# Antibody variants against a MoaD/ThiS family protein

Our target is a MoaD/ThiS family protein from unclassified candidate division NC10: MARVRFLGLVRDWMRCSSLEADADSLREILRAMREKGGWRLEEKAFRNGDRPIPEMEFLVNGHNVRFLQGVDTALKPEDEVVVFLHRSWAEVPFM

Our starting antibody Fv, numbered sequentially along its heavy (H:) and light (L:) chains, is: VH: QVQLVQSGAEVKKPGSSVKVSCKASGGTFSYYFIHWVRQAPGQGLEWIGRILPIFDLTNYNQKFKGRATITADKSTSTAYMELSSLRSEDTAVYYCARSDVSNVTVMDYWGQGTLVTVSS VL: QIQLTQSPSSLSASVGDRVTITCSASSSVSPSYWYQQKPGKAPKAWIYYTSNLASGVPSRFSGSGSGTDYTLTISSLQPEDFATYYCQQTYGSEETFGGGTKVEIK

Predicted complex (target, then binder):
């Protein structure tokens, strides 16, 4: 099962630090996140059409999925997915 | 433009520790993976580990687990790699390199390297 | 944990030759990366995500592959291409470099 780690505000929204999922793609990870996080997560992190907000970053083994296959990025059982917000007001200090 | 500037060469005795620094300028340091990669004389590249400073998220090559410690100071945009219990086979050039988590995640900028010599 | 076997470990070639370097992983991996290193210098990113050339890399370079097997090809070797080339792959939370391929002038 792929292991998913939640960092910063995403951890707070999910109310857990991690999740294990039997998932073949990032799309299935997003589904598992929404099921676990419920309406509270959806309100903060997702938009119409079930898309994550653009500030949400997904790393598969340290590689940004936006430069892979996005939500269709394939996953294997040894993969680690890290989810966090980039440039979130709460996570990035005012500079 | 991104630059990574490393601390100077070091000569160490077996059993001691070394701490190499890597100061970044340009870009958003908190969201760089800073990787540490070493190269023994005449040998290939060996990945030690990395840190994502915003969360102190580290990953290590299992070979170095327990000996290598990678840290970062966001206020100075500086990453550090400490290697303990040094042996002669730890003699190498130690590089830092970045990959930007908001971009193509390749080690695209490298420091100049720091030679660490372990000799009795 | 994966092992990367880079072949050949060294080669001698003439200017104008077609050169192919291979990188084979013990398990299926993706994506594949390549680095060029010249003596006394830090490595430079050369090819990323298997087939994309890094900025400033000449078009005579190409990359391909999938699963466990990846290649870097130089269509017509030039004097500035004499260097050591390293593949790099990701498996789980770890990065691994191949042993390198030294390309020398014949």
């Amino acid at each position: 099962m792929a292991r998913v780690r939640f960092l910063g505000l995403v951890r707070d929204w999910m109310r857990c630090s991690s999740l294990e999922a039997d998932a073949d793609s990032l799309r299935e990870i997003l589904r598992a996140m929404r099921e676990k996080g419920g309406w509270r997560l959806e309100e903060k992190a997702f938009r119409n059409g079930d898309r994550p907000i653009p500030e949400m970053e997904f790393l598969v083994n340290g590689h940004n999925v936006r430069f892979l296959q996005g939500v269709d990025t394939a996953l294997k059982p040894e993969d680690e997915v890290v989810v966090f917000l980039h440039r979130s007001w709460a996570e990035v200090p005012f500079m | 433009q991104v630059q990574l500037v490393q601390s100077g060469a070091e000569v160490k005795k077996p059993g001691s520790s070394v701490k190499v620094s890597c100061k970044a300028s340009g870009g958003t340091f908190s969201y760089y993976f800073i990787h540490w990669v070493r190269q023994a004389p005449g040998q290939g590249l060996e990945w030690i580990g990395r840190i994502l400073p915003i969360f102190d998220l580290t990953n290590y090559n299992q070979k170095f687990k327990g000996r290598a410690t990678i840290t970062a100071d966001k206020s100075t945009s500086t990453a550090y790699m400490e290697l303990s219990s040094l042996r002669s086979e730890d003699t190498a050039v130690y590089y830092c390199a970045r990959s930007d988590v908001s971009n193509v995640t390749v080690m695209d900028y490298w420091g100049q390297g720091t030679l660490v010599t372990v000799s009795s | 944990q994966i092992q990367l076997t880079q072949s050949p470990s060294s080669l001698s070639a003439s200017v104008g030759d077609r050169v192919t370097i291979t990188c084979s992983a013990s398990s299926s991996v993706s994506p594949s990366y390549w680095y060029q290193q010249k003596p006394g210098k830090a490595p430079k990113a050369w090819i990323y995500y298997t087939s994309n050339l890094a900025s400033g890399v000449p078009s005579r370079f190409s990359g391909s592959g999938s699963g466990t097997d990846y290649t870097l090809t130089i269509s017509s070797l030039q004097p500035e291409d004499f260097a050591t080339y390293y593949c790099q792959q990701t498996y789980g939370s770890e990065e691994t470099f191949g042993g390198g391929t030294k390309v020398e002038i014949k």

Every structure and binding effect we discuss is a computed prediction, and none has been measured.

## L:T90Y

The L:T90Y mutation severely compromises predicted affinity for the target. In CDR-L3, L:Thr90 sits against Asn61 and His63 of a target loop and hydrogen-bonds to the histidine. With tyrosine there, the antibody cannot be placed reliably, so we have no new contacts to inspect. A large ring plausibly overfills a space that suits a small polar residue. The starting design remains our parent sequence.

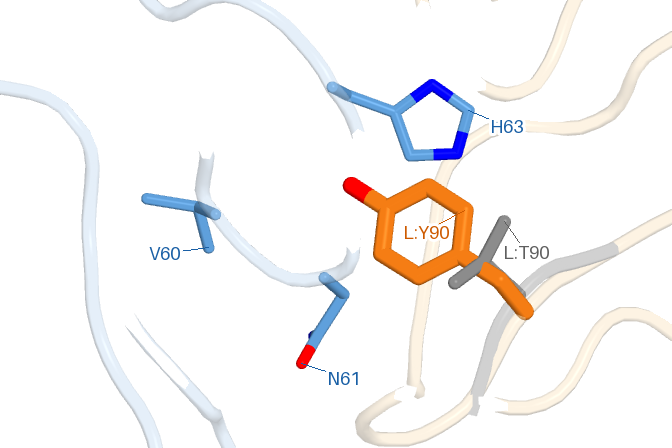
L:T90Y is laid onto the parent's pose beside target Val60, Asn61 and His63, with the old side chain gray, the new one orange and target residues blue. These views use one predicted model apiece and draw its polar contacts as dashes; the description keeps to bonds found in a majority of the models.

## H:S30R + H:I54T + H:S102L

With H:S30R + H:I54T + H:S102L, engagement with the target is predicted to intensify. In CDR-H3, H:Ser102 only grazes the target, whereas leucine rests against target Glu57, Phe84 and His86, although H:Val101 loses its contact with that phenylalanine. In CDR-H1, H:Arg30 reaches where serine does not, meeting target Glu91 and hydrogen-bonding to the backbone of Ala90. H:54, in CDR-H2, makes no lasting contact either way.

Extra buried surface and longer reach could both help, but we cannot divide the credit. All three mutations enter the parent sequence.

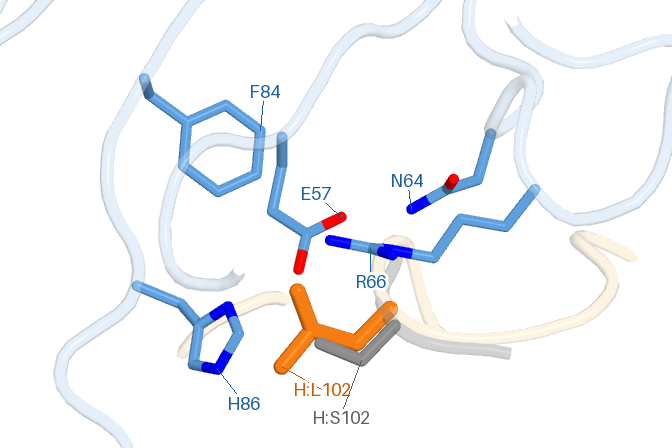
H:S102L is shown among target Glu57, Asn64, Arg66, Phe84 and His86.

## H:Y31H

For H:Y31H, the prediction is unfavorable. In CDR-H1, H:Tyr31 lies against target Phe84 and His86 and hydrogen-bonds to the backbone of Arg87. Histidine gives up all of this for a contact with target Trp89. The smaller, more polar ring seems unable to cover the aromatic patch and reach the backbone, so we keep tyrosine.

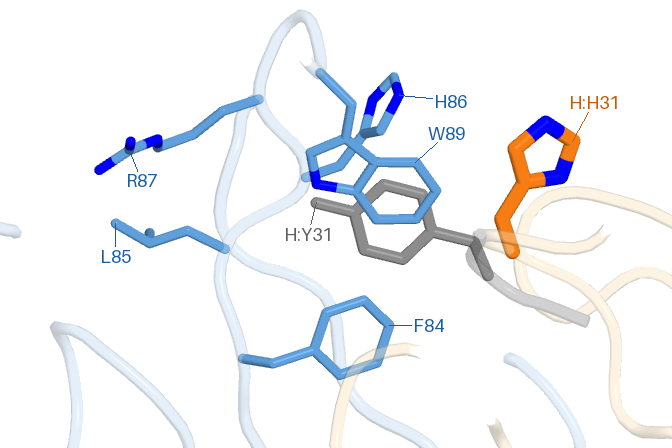
H:Y31H appears with target Phe84, Leu85, His86, Arg87 and Trp89.

## H:R50K + H:L57D

The H:R50K + H:L57D variant is expected to bind less strongly. Both positions are in CDR-H2. H:Leu57 leans on target Val82, while aspartate instead touches target Leu7 and forms a salt bridge with Arg5. H:Lys50 loses arginine's faint contact with target Asn61 and Gly62. Elsewhere, H:Tyr31 and H:Phe55 gain contacts, but the hydrogen bonds from H:Asn59 to target Glu80 and from L:Thr90 to target His63 disappear.

Notice that a new salt bridge need not mean a net gain, perhaps because taking a charge out of water is costly. We keep neither mutation.

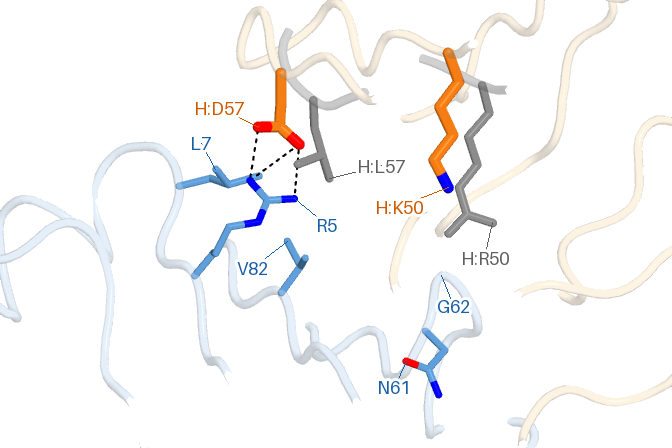
H:L57D and H:R50K are drawn with target Arg5, Leu7, Asn61, Gly62 and Val82.

## H:R50K + L:G92K

As a result of H:R50K + L:G92K, predicted affinity decreases sharply. Both positions only skim the target before and after, H:50 near Asn61 and Gly62, and L:92, in CDR-L3, near Asn61 and Glu78.

The changes lie around them. L:Thr90 and L:Tyr91 gain backbone hydrogen bonds, but L:Tyr91 shifts from target Glu78 to Lys76, L:Ser28 loses its bond to that lysine, and H:Phe33 leaves target Leu59. Replacing a flexible glycine may reshape the loop, though the two mutations are not separated here. The parent sequence stands.

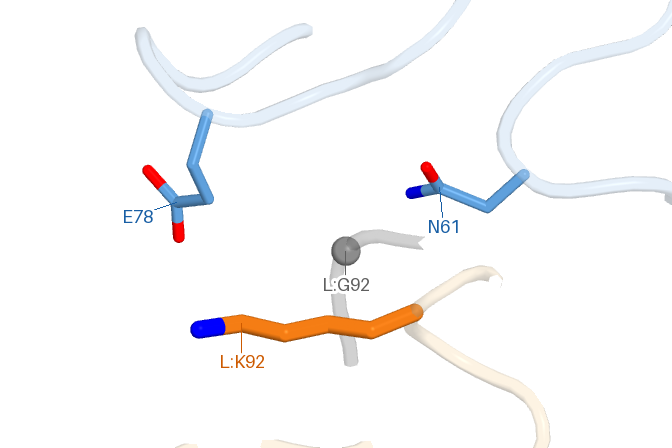
L:G92K is shown beside target Asn61 and Glu78.

## H:R50Q + H:V104Y + L:Y49A

Together, H:R50Q + H:V104Y + L:Y49A compromise modelled affinity. In CDR-L2, L:Tyr49 covers target Phe67 and Leu68, and alanine reaches neither. H:Tyr104, in CDR-H3, meets target Phe67 just as valine does, while H:Gln50 loses arginine's glancing contacts. Other contacts shift too, with hydrogen bonds to target Lys76 and Glu80 among the losses. Uncovering the hydrophobic patch is one plausible cost, and we carry none of these forward.

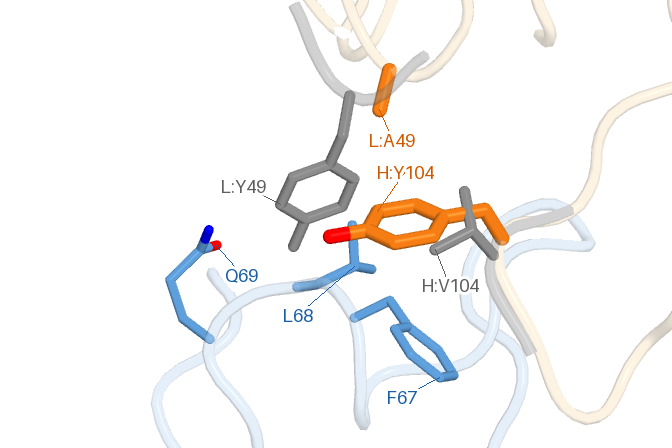
L:Y49A and H:V104Y appear with target Phe67, Leu68 and Gln69.

## L:Y91N

The L:Y91N variant's engagement with the target is predicted to fade dramatically. In CDR-L3, L:Tyr91 lies along target Glu78 and hydrogen-bonds to it. The asparagine variant yields no trustworthy binding arrangement. Asparagine can form hydrogen bonds too, so we might infer that tyrosine's reach and broad ring matter. Tyrosine stays.

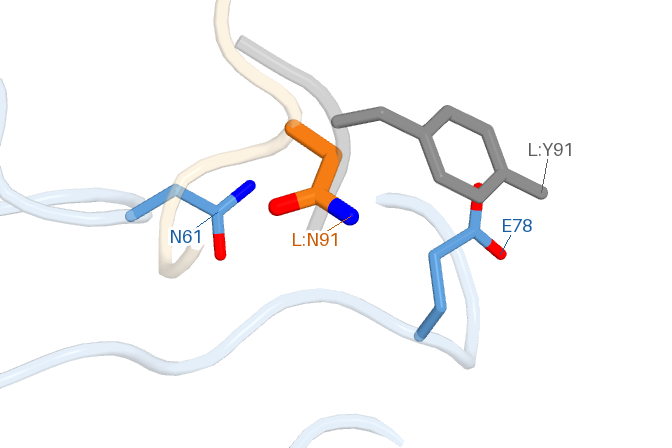
L:Y91N is laid onto the parent's pose near target Asn61 and Glu78.

## H:R30Q + H:R50K + L:T90I

For H:R30Q + H:R50K + L:T90I, the computed effect is strongly unfavorable. H:Gln30 gives up arginine's contacts with target Ala90 and Glu91 and merely brushes Arg87. L:Ile90 still touches target His63 but, lacking a hydroxyl, loses the hydrogen bond. H:Lys50 remains at the margin, and H:Asn59 loses its bond to target Glu80.

Taken with L:T90Y, this suggests that threonine suits L:90 in both size and polarity, though the other mutations may share the blame. We keep the parent sequence.

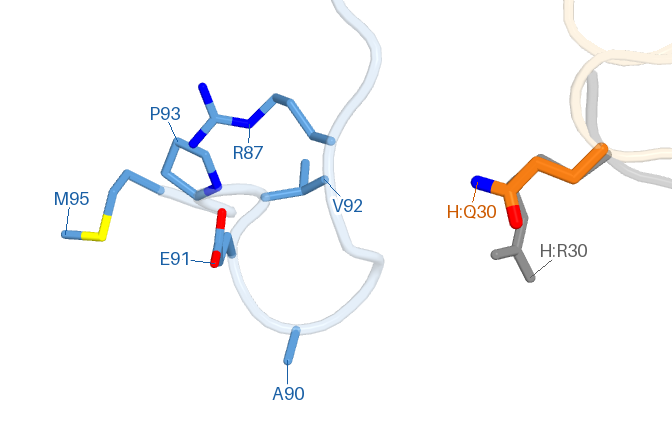
H:R30Q is shown with target residues including Arg87, Ala90 and Glu91.

## H:V101T

The H:V101T variant is expected to bind about as strongly as the parent. At this CDR-H3 position, both residues rest on target Leu59 and use their backbone to hydrogen-bond to target Asn64. Threonine has nearly valine's shape, and that bond needs no particular side chain, which probably explains the tolerance. Valine stays.

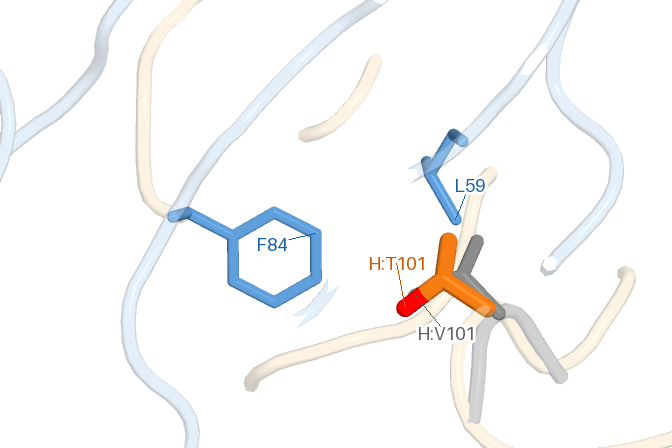
H:V101T is drawn beside target Leu59 and Phe84.

## L:P31F

As a result of L:P31F, predicted affinity increases. In the current parent, L:Pro31 of CDR-L1 has no persistent contact, whereas phenylalanine reaches target His63 and Leu68. Because this mutation comes alone, we can credit it. The ring presumably buries more of the target loop, though removing proline may also relax the antibody backbone. It joins the parent sequence.

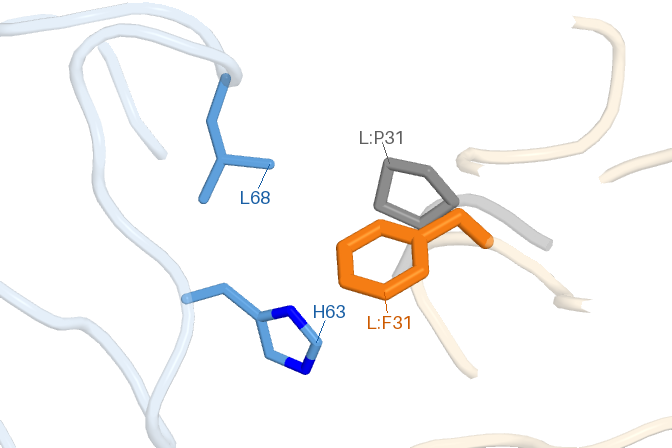
L:P31F appears with target His63 and Leu68.

## H:N103I + L:Y33L

The H:N103I + L:Y33L mutations largely spare predicted affinity. H:103, in CDR-H3, only brushes target Phe67 as either residue. In CDR-L1, L:Tyr33 presses against target His63 and hydrogen-bonds to it, while leucine hardly reaches it. H:Val104 also leaves target Phe67, but H:Arg50 gains a bond to the backbone of target Asn61. That may compensate, although the contacts do not fully explain the result. Neither mutation is kept.

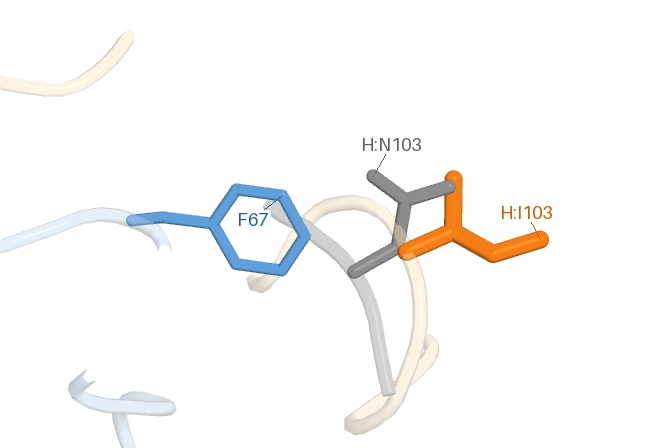
H:N103I is shown next to target Phe67.

## H:F29S + H:L57F

With H:F29S + H:L57F, modelled engagement with the target intensifies. H:29, in CDR-H1, has no stable contact before or after. H:Phe57 keeps leucine's contact with target Val82 and extends across Arg5 and Leu7, while H:Arg30 loosens its hold on target Glu91. A broad ring covering these strand residues is the likelier source of the gain, though this pair alone cannot prove it. Both mutations enter the parent sequence.

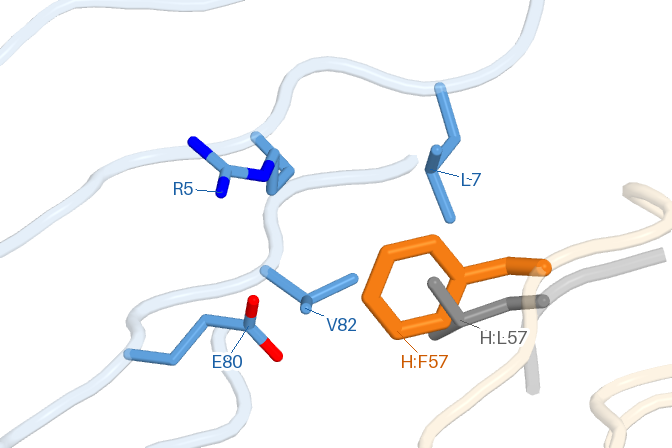
H:L57F is drawn with target Arg5, Leu7, Glu80 and Val82.

## H:L52F + H:F55Y

For H:L52F + H:F55Y, the prediction is essentially no effect. In CDR-H2, H:Leu52 grazes target Leu7, and phenylalanine settles against both Leu7 and Phe84. H:Tyr55 preserves the contacts with target Leu7, Gly8 and Phe84 and adds a hydrogen bond to the backbone of Leu85.

Why is there no gain? H:Val101 loses target Phe84, so antibody side chains may be competing for the same surface. The parent sequence is unchanged.

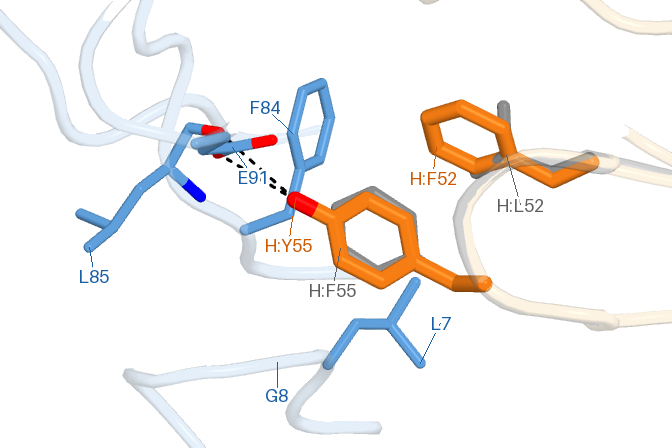
H:F55Y and H:L52F appear with target Leu7, Gly8, Phe84, Leu85 and Glu91.

## H:S29F + H:R30S

The H:S29F + H:R30S variant is predicted to bind about as strongly as the parent. Both mutations restore starting residues. H:29 stays clear of the target, and H:Ser30 loses what is by now only a fleeting contact with target Glu91. The arginine thus looks dispensable in this background, which hints that H:Leu102 may be the more useful of the changes that arrived with it. We retain the parent sequence.

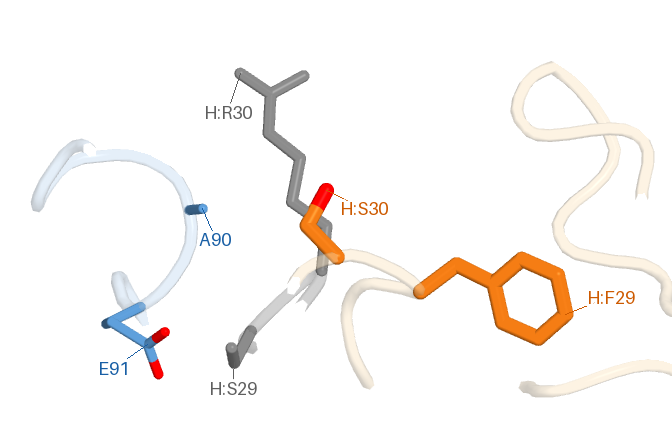
H:R30S and H:S29F are shown near target Ala90 and Glu91.

## H:S29H + H:F55V + L:G92S

As a result of H:S29H + H:F55V + L:G92S, computed affinity decreases steeply. H:Phe55 spans target Leu7, Gly8 and Phe84, but valine holds only Leu7. H:Val101 and H:Leu102 lose target Phe84 as well. L:Ser92 lacks glycine's backbone bond to target Asn61, although its neighbors gain backbone bonds, and H:His29 scarcely meets target Glu91.

Exposing target Phe84 and disturbing CDR-L3 are both reasonable explanations, and we cannot choose between them. Nothing is carried forward.

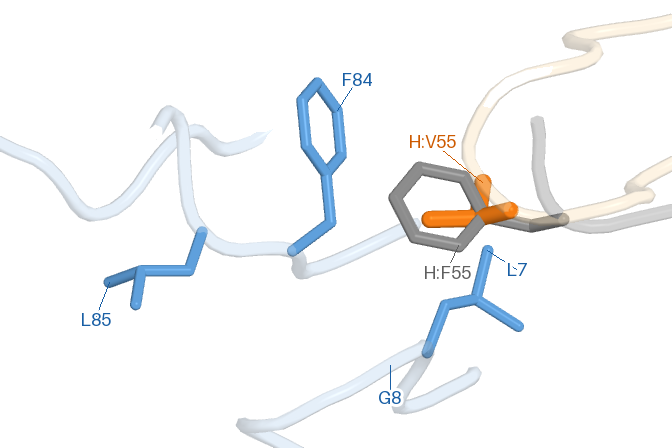
H:F55V is drawn with target Leu7, Gly8, Phe84 and Leu85.

## H:S29N + L:Y49Q

The H:S29N + L:Y49Q mutations leave predicted affinity about where it is. H:29 again makes no lasting contact. L:Tyr49 here touches target His63 and Leu68 and hydrogen-bonds to the histidine, whereas glutamine bonds to the backbone of target Phe67. L:Phe31 loses target His63, and L:Thr90 loses target Asn61. Unlike alanine, glutamine still reaches the loop, which may offset these losses. The parent sequence stays.

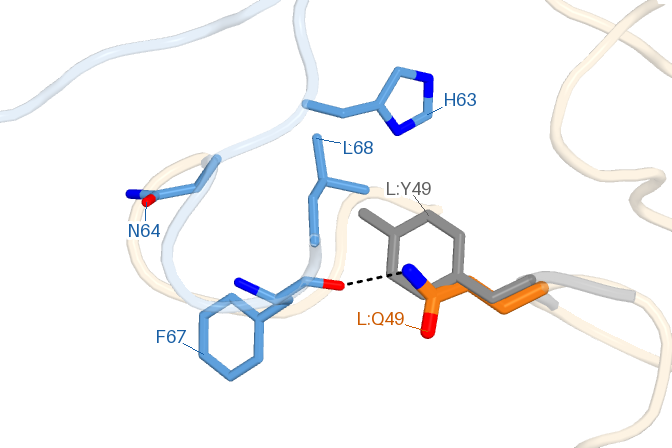
L:Y49Q appears with target His63, Asn64, Phe67 and Leu68.

## H:S29F

The H:S29F variant's engagement with the target is expected to remain steady. Neither serine nor phenylalanine makes a sustained contact. Since undoing H:F29S alone changes little, we can assign the earlier paired gain to H:L57F. Serine stays in the parent sequence.

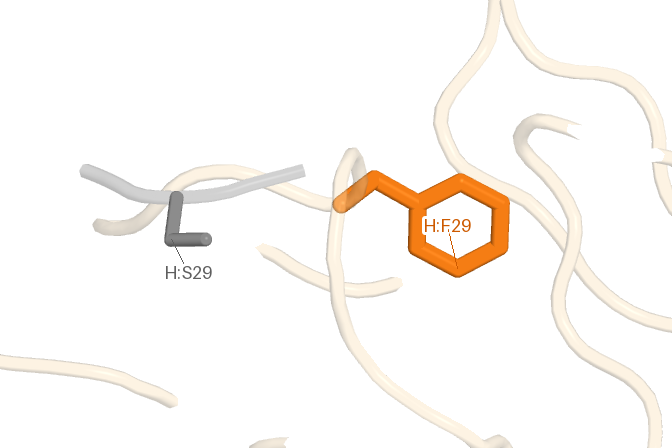
H:S29F is shown with the parent laid onto the variant's pose and no target residue close enough to draw.

## The resulting design and what the target wants

The best design carries H:F29S + H:S30R + H:I54T + H:L57F + H:S102L + L:P31F. It is predicted to bind far better than the start, with a confidently modelled interface.

Its sequence is: VH: QVQLVQSGAEVKKPGSSVKVSCKASGGTSRYYFIHWVRQAPGQGLEWIGRILPTFDFTNYNQKFKGRATITADKSTSTAYMELSSLRSEDTAVYYCARSDVLNVTVMDYWGQGTLVTVSS VL: QIQLTQSPSSLSASVGDRVTITCSASSSVSFSYWYQQKPGKAPKAWIYYTSNLASGVPSRFSGSGSGTDYTLTISSLQPEDFATYYCQQTYGSEETFGGGTKVEIK

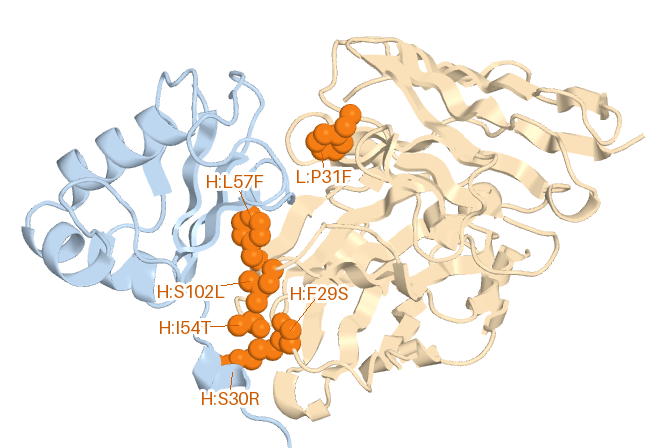
The whole final complex shows the target in pale blue and the antibody in pale orange, with side chains that differ from the start as orange spheres.

The predictions favor broad nonpolar cover over the target's strands. That means phenylalanine at H:57 across target Arg5, Leu7 and Val82, and H:Phe33 over target Leu59. Around target Phe84, they favor tyrosine at H:31, an aromatic ring at H:55, valine or threonine at H:101 and probably leucine at H:102.

Along the target loop from Asn61 to Leu68, they favor a ring at L:31, a small hydrogen-bonding threonine at L:90 and, less certainly, glycine at L:92 and a side chain long enough to make contact at L:49. Nearby, they favor keeping L:Tyr91 against target Glu78. H:29 appears tolerant, as does H:30 in the final background.

They argue against bulk at L:90, smaller residues at H:31 or L:91, and probably a charge at H:57 or a short side chain at H:55. Every variant replacing H:Arg50 also fares worse, though none changes it alone. An added hydrogen bond or salt bridge is no guarantee of a predicted gain, while each improvement here includes a larger hydrophobic side chain reaching more of the target.